# Varying a nanobody against a peptidase A2 domain protein

Our target was a peptidase A2 domain-containing protein from Tautonia plasticadhaerens.

The target sequence: MRFGYQPFEAQPTPADPSPVIYRPAVLVRVRGLPGELDLWGILDTGAVECVLPFEVYEAVEAARRGDDVGNLVDAGGRHRVLEYGTVEVEVAIKGRPLRWSAKVAFDRGRADEASWGHLGFLQYFNATFNGPERHVTLRPRGDRPPPILGR

The starting nanobody, numbered sequentially along its chain: EVQLVESGGGLVQPGGSLRLSCAASGVTTDNSIMGWFRQAPGKGREFVATHYTSKRGSRTNYADSVKGRFTISRDNAGNSVYLQMNSLRAEDTAVYYCLFSQLSSRSAIFIERYWGQGTQVTVSS

Backbone model:
């Protein structure tokens, strides 16, 4: 399934004077119990975990706060409060929903964009990024299927 | 235009109480969060308490450091939020900022956040 890159506002720089950049994002349905939200998130190959803004946690009421609040120290030595929860994630692949359970981090600090990392998202796909044409193709892996809810 | 007006800060002795208020104007209150963050000198802004409301109901959340001492509440219209702060400690000294956050279904990739100008809380002997 091919997804076009999405436009984001950007501060112009000497490398790119445009006020808009195109980034690989996908629209994902996130469900807790009982809430749900449709959410654009960046495909982040450099992220180990999926990280969502704390507002998403509040809106969907994530089913379980897994290993609770963690104090993480970022590269600058700053403490971050991350709360972990389990959500159902749904992506439409060729017009058909693919659903699975993912444990994600909710950031009460700075994150105002969703980031889809390896654990709980990218690990389930062969992802092909085409920078010049500004699209990404996600193909589900037959040998590493996502855990399916309700089995 | 969204505007947030905080009030209720001041100087108080350890063990004392204060009640913060925040009124939001120019907002749509369904599917929104109001709450409080605080910033001590030389530190980052930290979470204190939030109140989420939607058509399905409401939820509150608190930082561990304030649970049992602070209570967040929101008026029935949803455009004013309050923080009752009891058993105050020196470590609660900070500028308290009101947050309004809109979770728009049409702009789901963007969480719209608005901050008040802050109200000082000082807990000192």
């Amino acid at each position: 399934m091919r997804f076009g890159y999405q436009p984001f506002e950007a501060q112009p720089t000497p490398a790119d004077p445009s006020p808009v950049i195109y980034r690989p994002a996908v629209l994902v349905r996130v469900r807790g119990l009982p809430g749900e939200l449709d959410l654009w998130g960046i495909l982040d190959t450099g992220a180990v975990e999926c990280v969502l803004p704390f507002e998403v946690y509040e809106a969907v009421e994530a089913a379980r706060r897994g290993d609770d609040v963690g104090n993480l120290v970022d590269a600058g030595g700053r403490h971050r409060v991350l709360e972990y929860g389990t959500v159902e994630v749904e992506v439409a692949i060729k017009g058909r929903p693919l659903r699975w359970s993912a444990k994600v981090a909710f950031d009460r600090g700075r994150a105002d964009e969703a980031s889809w990392g390896h654990l709980g998202f990218l690990q389930y796909f062969n992802a092909t990024f085409n920078g010049p044409e500004r699209h990404v193709t996600l193909r589900p892996r037959g040998d590493r299927p996502p855990p399916i809810l309700g089995r | 235009e969204v505007q947030l007006v905080e009030s209720g800060g001041g100087l108080v002795q350890p063990g004392g109480s204060l009640r913060l208020s925040c009124a939001a104007s120019g907002v749509t209150t369904d599917n929104s969060i109001m709450g409080w963050f605080r910033q001590a000198p030389g530190k980052g802004r930290e979470f204190v308490a939030t109140h989420y409301t939607s058509k399905r109901g409401s939820r509150t959340n608190y930082a561990d450091s304030v649970k049992g001492r602070f209570t967040i509440s929101r008026d029935n219209a949803g455009n004013s939020v309050y923080l009752q702060m009891n058993s105050l400690r020196a470590e609660d000294t900070a500028v308290y900022y009101c947050l309004f956050s809109q979770l728009s279904s049409r702009s789901a990739i963007f969480i719209e956040r608005y901050w008040g100008q802050g109200t000082q809380v000082t807990v000192s002997s």

Every structure and binding outcome here was predicted by computation, and none was measured.

## I33T + I111R

We begin with the binder's isoleucines at 33 and 111. I33, in CDR1, lay against F54, E55 and E58 on a target helix, while I111, in CDR3, touched the target's P53 and E55.

As a result of I33T + I111R, predicted affinity fell sharply. The variant could not be docked reliably, so the starting design remained the current lead. Both changes made a greasy side chain more polar, which may have spoiled the packing, but we cannot assign the damage to either from this pair alone.

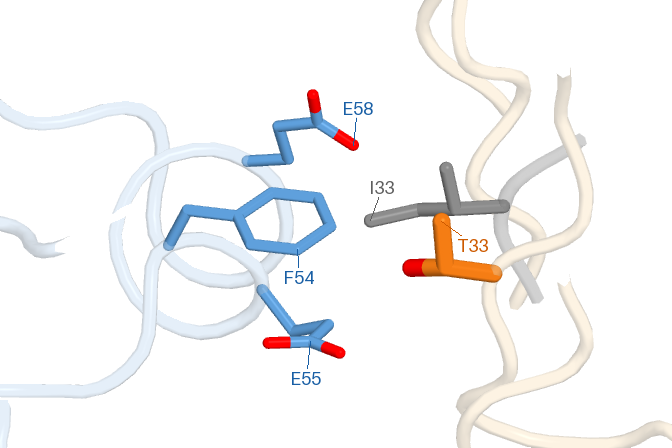
I33T is shown near target F54, E55 and E58, with the old side chain gray, the new one orange and the target's residues blue. Only one of the repeated predictions is pictured each time, with dashes for its possible hydrogen bonds; some don't hold up in repeat predictions, and the text doesn't count them.

## G57R + S105T

Neither the binder's G57, in CDR2, nor its S105, in CDR3, had a lasting contact with the target.

The model suggested that G57R + S105T left affinity higher than before, and this variant became the current lead. The new arginine formed a salt bridge with target E61 and a hydrogen bond to the backbone of target A59. T105 still made no regular contact. Elsewhere, the binder's L103 reached target L37, and its I111 gained a backbone hydrogen bond with target D112. A positive charge at the acidic end of the helix is the natural explanation, though the changes were never separated.

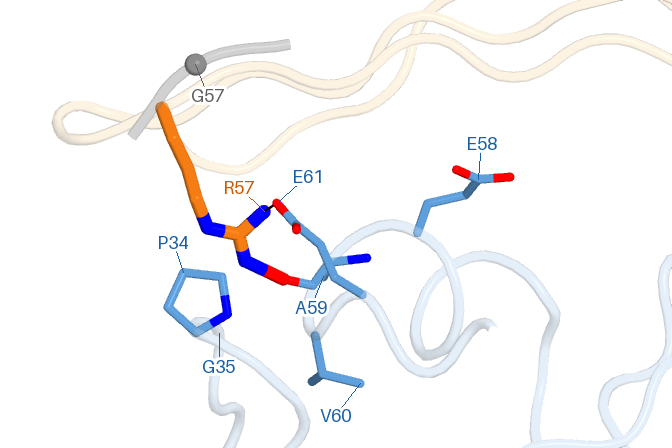
G57R is shown with target E58, A59 and E61 among its neighbors.

## L103M + R113H

Now to CDR3, where L103 touched the target's L37 and E55. The binder's R113 was busier: it rested against target F54 and D112, formed a salt bridge with E55 and hydrogen-bonded to the backbone of A111.

The predicted consequence of L103M + R113H was much worse binding. No trustworthy complex emerged, and the current lead stayed. Histidine is shorter than arginine and mostly uncharged, so it probably could not maintain the salt bridge, although the methionine may also have contributed.

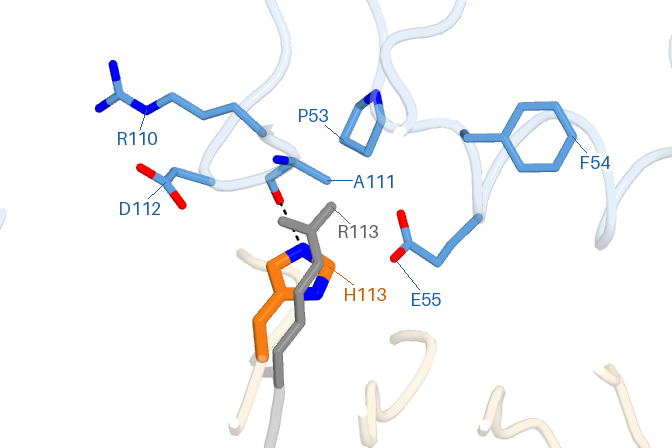
R113H is shown beside target F54, E55, A111 and D112.

## Y52F + R113I

The binder's Y52, in CDR2, sat against E58 and A59 of the target helix. Its change came with another replacement of R113, the salt-bridge partner of target E55.

With Y52F + R113I, the binder was expected to bind far less tightly. Its placement was uncertain, and neither change was kept. Phenylalanine preserves tyrosine's ring, whereas isoleucine offers neither arginine's charge nor its side-chain hydrogen bonds, so suspicion falls mainly on position 113.

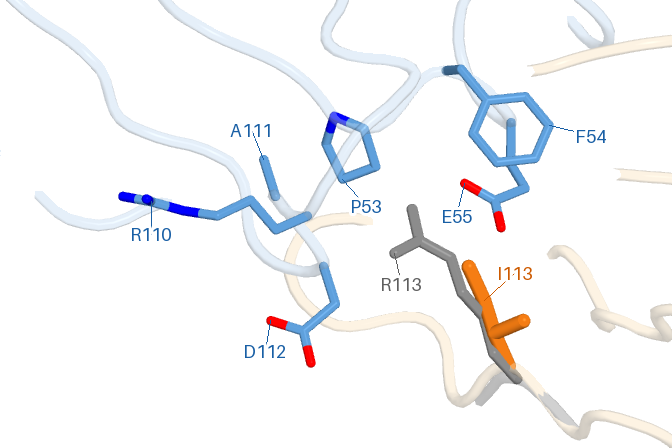
R113I, laid onto the earlier design's pose, is shown near target F54, E55, A111 and D112.

## R106A

The binder's R106, in CDR3, formed a salt bridge with target D38 and a backbone hydrogen bond to W40. It also sat near the target's like-charged R29.

Built from the current lead, the R106A variant was predicted to be neither stronger nor weaker, and it was not adopted. Alanine held no persistent contact. Why would losing a salt bridge cost so little? Perhaps relief from the repulsion with R29 offset the lost attraction.

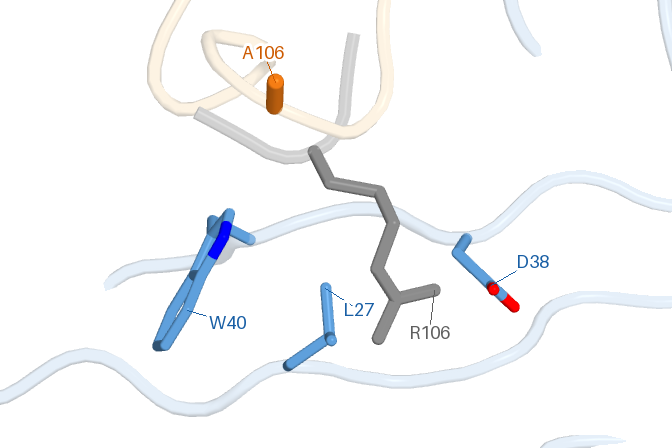
R106A is shown alongside target L27, D38 and W40.

## S101R

S101 was a small CDR3 residue, tucked against target E55 and hydrogen-bonded to it.

The computed effect of S101R on target engagement was a large reduction. The model found no convincing arrangement, and the current lead stood. You might expect arginine to suit a glutamate, but the binder's L103, I111 and R113 already surrounded this one. There was probably no room for so long a side chain.

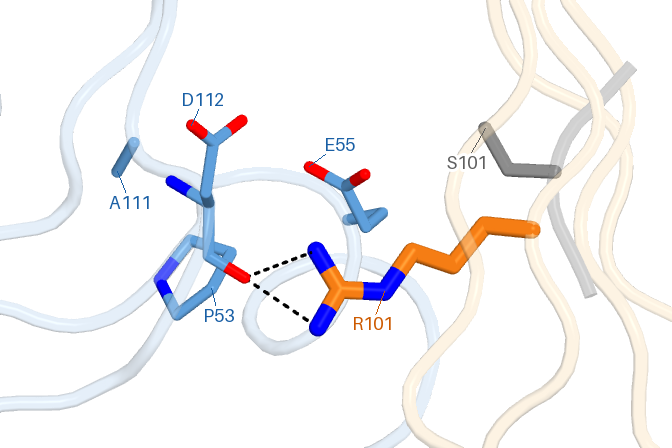
S101R is shown among target P53, E55, A111 and D112.

## S104A + I109R

Staying in CDR3, S104 only grazed target L37, while I109 lay against Q6, F8 and W40 on the target's strands.

After S104A + I109R, predicted affinity held about level, so the current lead was retained. A104 remained marginal. R109 kept contact with F8 and W40, reached P7 and hydrogen-bonded to Q6. The binder's R59 gained contact with target Y57, including a hydrogen bond, while its L103 lost L37. Arginine's long hydrocarbon stem could apparently stand in for isoleucine against these aromatic rings.

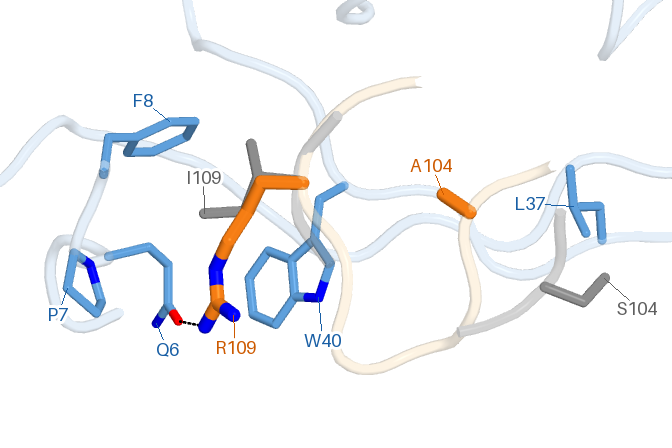
S104A + I109R is shown with target Q6, P7, F8, L37 and W40.

## A108Y

The binder's A108, also in CDR3, just brushed target W40.

The model suggested that A108Y left affinity roughly where it was, and the change was set aside. The tyrosine found no stable partner on the target. It presumably pointed away from the interface, where a larger ring had little to offer.

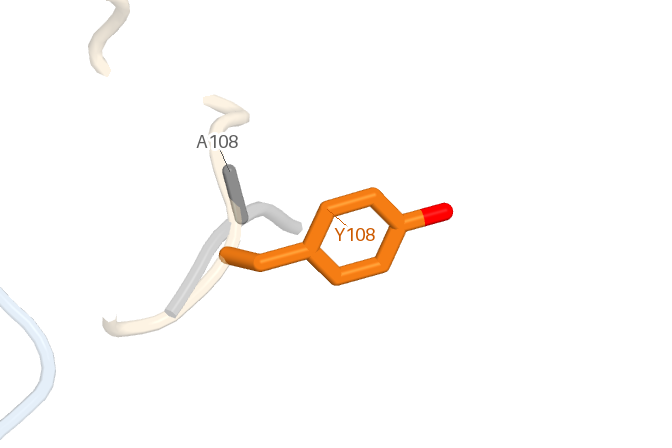
A108Y is shown with no target residue close enough to draw.

## F110R

The binder's F110, in CDR3, touched the target's F8 and the acidic loop residue E113.

With F110R, the prediction was that binding improved, and this variant became the current lead. The arginine gave up F8, settled against target D112 and E113, and formed a salt bridge with the latter, despite the nearby positive charge of target R23. This single change earns the credit, most likely because a positive side chain suits an acidic loop better than a phenyl ring does.

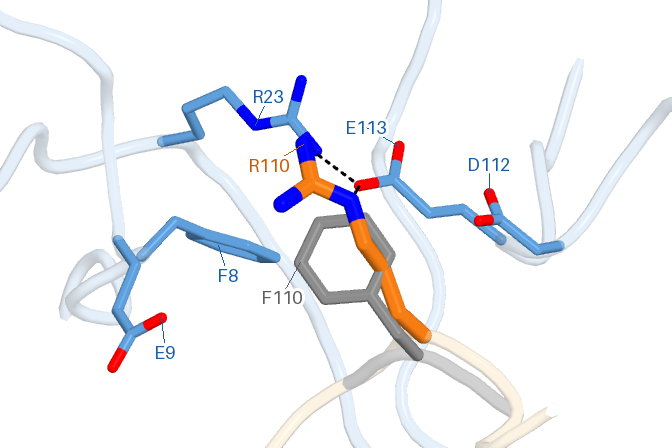
F110R is shown near target F8, R23, D112 and E113.

## Y52V + R106N

We return to the binder's Y52, which covered target E58 and A59, and its R106, which paired with target D38 and made a backbone hydrogen bond to W40.

With Y52V + R106N, the binder was expected to bind less tightly, and the current lead stayed. V52 touched E58 but no longer A59, and N106 had no dependable contact. The binder's R59 lost its hydrogen bond to the backbone of target Y57 and gained a salt bridge with target E61, while its R113 added contact with E55. Since alanine had been tolerated at 106, the missing ring at 52 is the likelier cause.

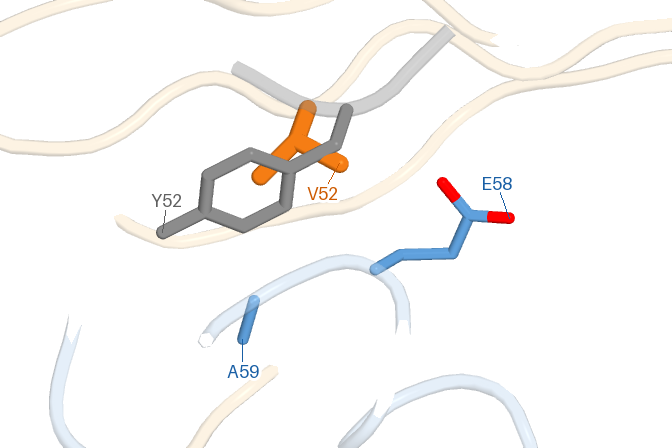
Y52V is shown next to target E58 and A59.

## Y52F + I111M

Here the binder's Y52, over target E58 and A59, changed together with its I111. That isoleucine touched target P53, E55 and D112, and shared a backbone hydrogen bond with D112.

The Y52F + I111M variant was predicted to bind about as well as the current lead, and did not replace it. Both new residues preserved their predecessors' contacts, while the binder's K67 came near the like-charged target R64. The hydroxyl at 52 thus looked dispensable, and another nonpolar chain seemed acceptable at 111. This also points to R113I as the trouble in the earlier pairing with Y52F.

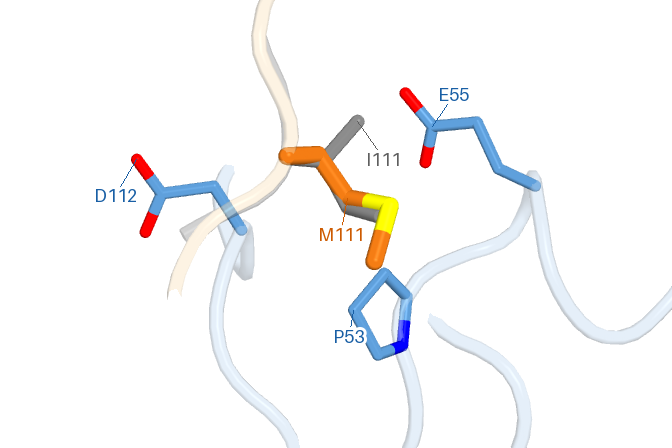
I111M is shown against target P53, E55 and D112.

## R59Y + S101D

In the current lead, the binder's R59, in CDR2, touched target Y57 and E61, hydrogen-bonded to the backbone of that tyrosine and formed a salt bridge with E58. The binder's S101 hydrogen-bonded to target E55.

For R59Y + S101D, computed engagement was greatly reduced. No binding geometry could be trusted, and both changes were dropped. One removed a positive charge from an acidic helix, and the other introduced a negative charge beside E55. Either could have been enough.

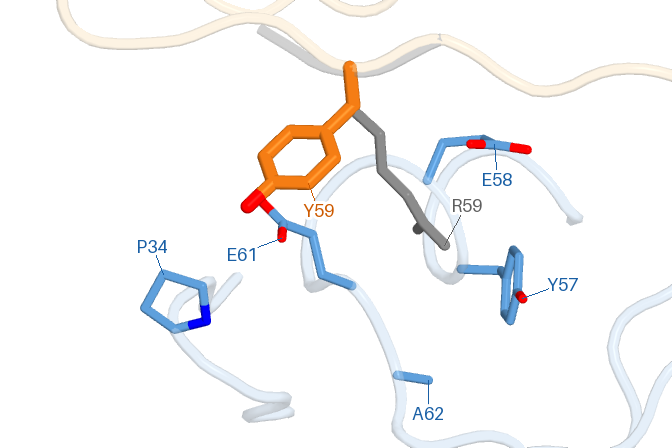
R59Y, laid onto the earlier design's pose, is shown near target Y57, E58 and E61.

## R113Y

This variant changed only the binder's R113, which linked target F54 and E55 on the helix with A111 and D112 in the loop.

As a result of R113Y, predicted affinity dropped steeply. The complex could not be modelled with confidence, and the current lead remained. With histidine, isoleucine and tyrosine all faring alike, and tyrosine tested alone, we can infer that this site depended on arginine's combination of reach, charge and hydrogen bonding.

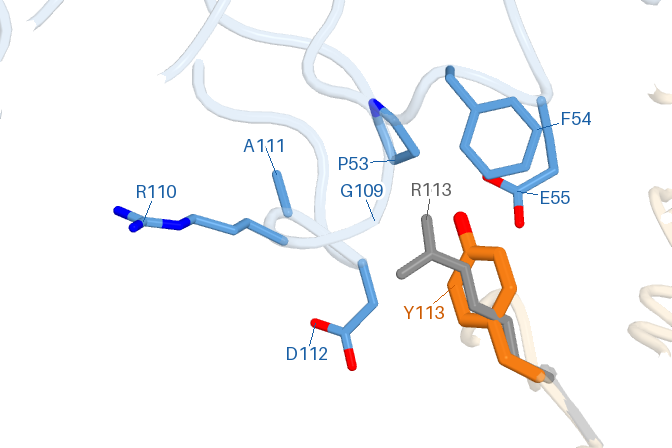
R113Y, laid onto the earlier design's pose, is shown beside target F54, E55, A111 and D112.

## R110K

The binder's R110 lay along target D112 and E113, forming a salt bridge with E113 while sitting close to target R23.

The model suggested that R110K left affinity essentially unchanged, so arginine stayed. Lysine touched the same acidic residues, with neither the salt bridge nor the close approach to R23. A long, positive side chain in this neighborhood seems to have mattered more than one particular bond.

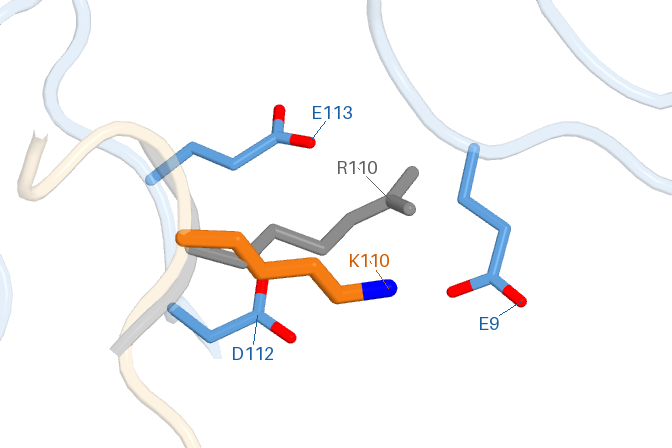
R110K is shown with target E9, D112 and E113.

## I33V + I109L

The binder's I33 rested on target F54, E55 and E58, and its I109 now contacted target F8 and W40.

With I33V + I109L, predicted binding improved, and the variant became the current lead. V33 retained only E55, while L109 spread across Q6, P7, F8 and W40. The binder's T105 also came to rest on target L37. Leucine's shape may have fitted the strand surface better, but arginine had reached the same residues without a gain. The contacts therefore do not fully explain the result, and neither change can claim it alone.

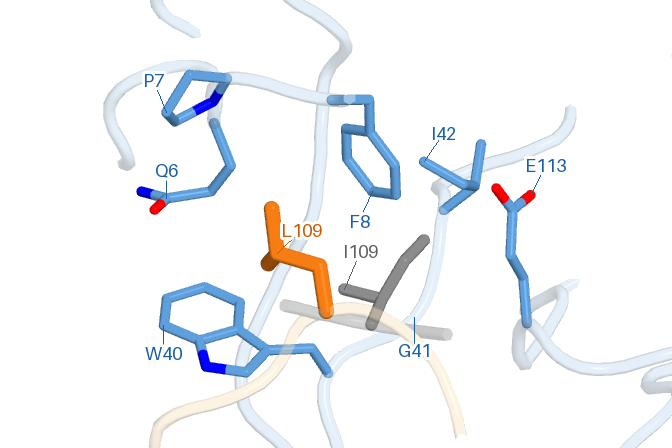
I109L is shown among target Q6, P7, F8 and W40.

## L103M + I111R

The binder's L103 spanned target L37 and E55. Its I111 touched target P53, E55 and D112, with a backbone hydrogen bond to D112.

With L103M + I111R, the binder was expected to bind much less tightly. It had no reliable position on the target, and the current lead stood. Both variants carrying I111R had fared this way, while methionine there was tolerated, suggesting that the site wanted a nonpolar chain. However, L103M also appeared only in variants that fell sharply, so it cannot be cleared.

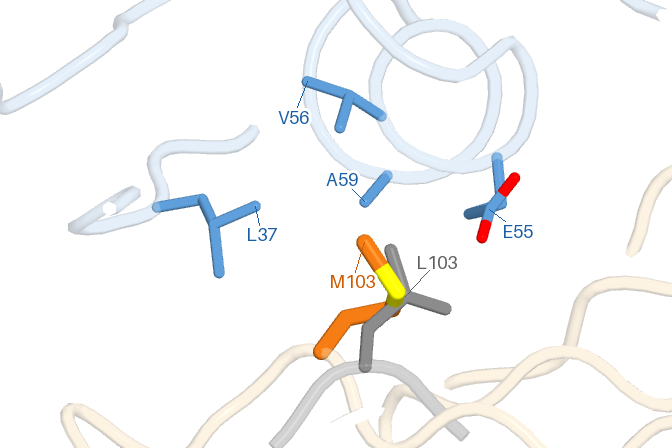
L103M is shown near target L37, E55, V56 and A59.

## The resulting design and the target's preferences

The best design overall carried I33V + G57R + S105T + I109L + F110R. It was predicted to bind far better than the start, with moderate confidence in the modelled interface.

Its sequence: EVQLVESGGGLVQPGGSLRLSCAASGVTTDNSVMGWFRQAPGKGREFVATHYTSKRRSRTNYADSVKGRFTISRDNAGNSVYLQMNSLRAEDTAVYYCLFSQLSTRSALRIERYWGQGTQVTVSS

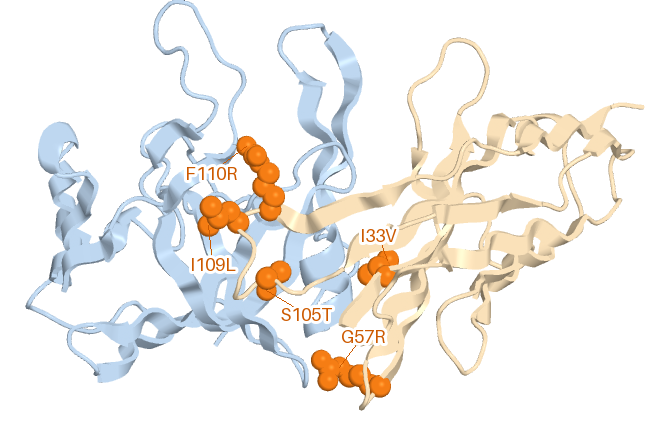
The whole final complex is shown with the target pale blue, the binder pale orange and the side chains that differ from the start as orange spheres.

So what did this target want? The predictions favored a close fit around its F54 and E55, with arginine at binder position 113, a small hydrogen-bonding serine at 101, and isoleucine or methionine at 111. Valine served at 33, and leucine was the safe choice at 103. The binder's F37 and L99 also covered F54, though neither was varied.

Around that center, the predictions favored positive charge facing acidic patches: arginines at binder positions 57 and 59 near target E61, and arginine or lysine at 110 near target D112 and E113. They also favored an aromatic ring at 52, and a side chain with ample hydrocarbon at 109, such as leucine, over target F8 and W40. Binder positions 104, 106 and 108 appeared more forgiving.

What they disfavored was replacing the binder's R113, putting a bulky or acidic residue at 101, placing arginine at 111 and, less certainly, losing the ring at 52. Even on this acidic surface, added positive charge was predicted to help only where there seemed to be both a partner and room for it.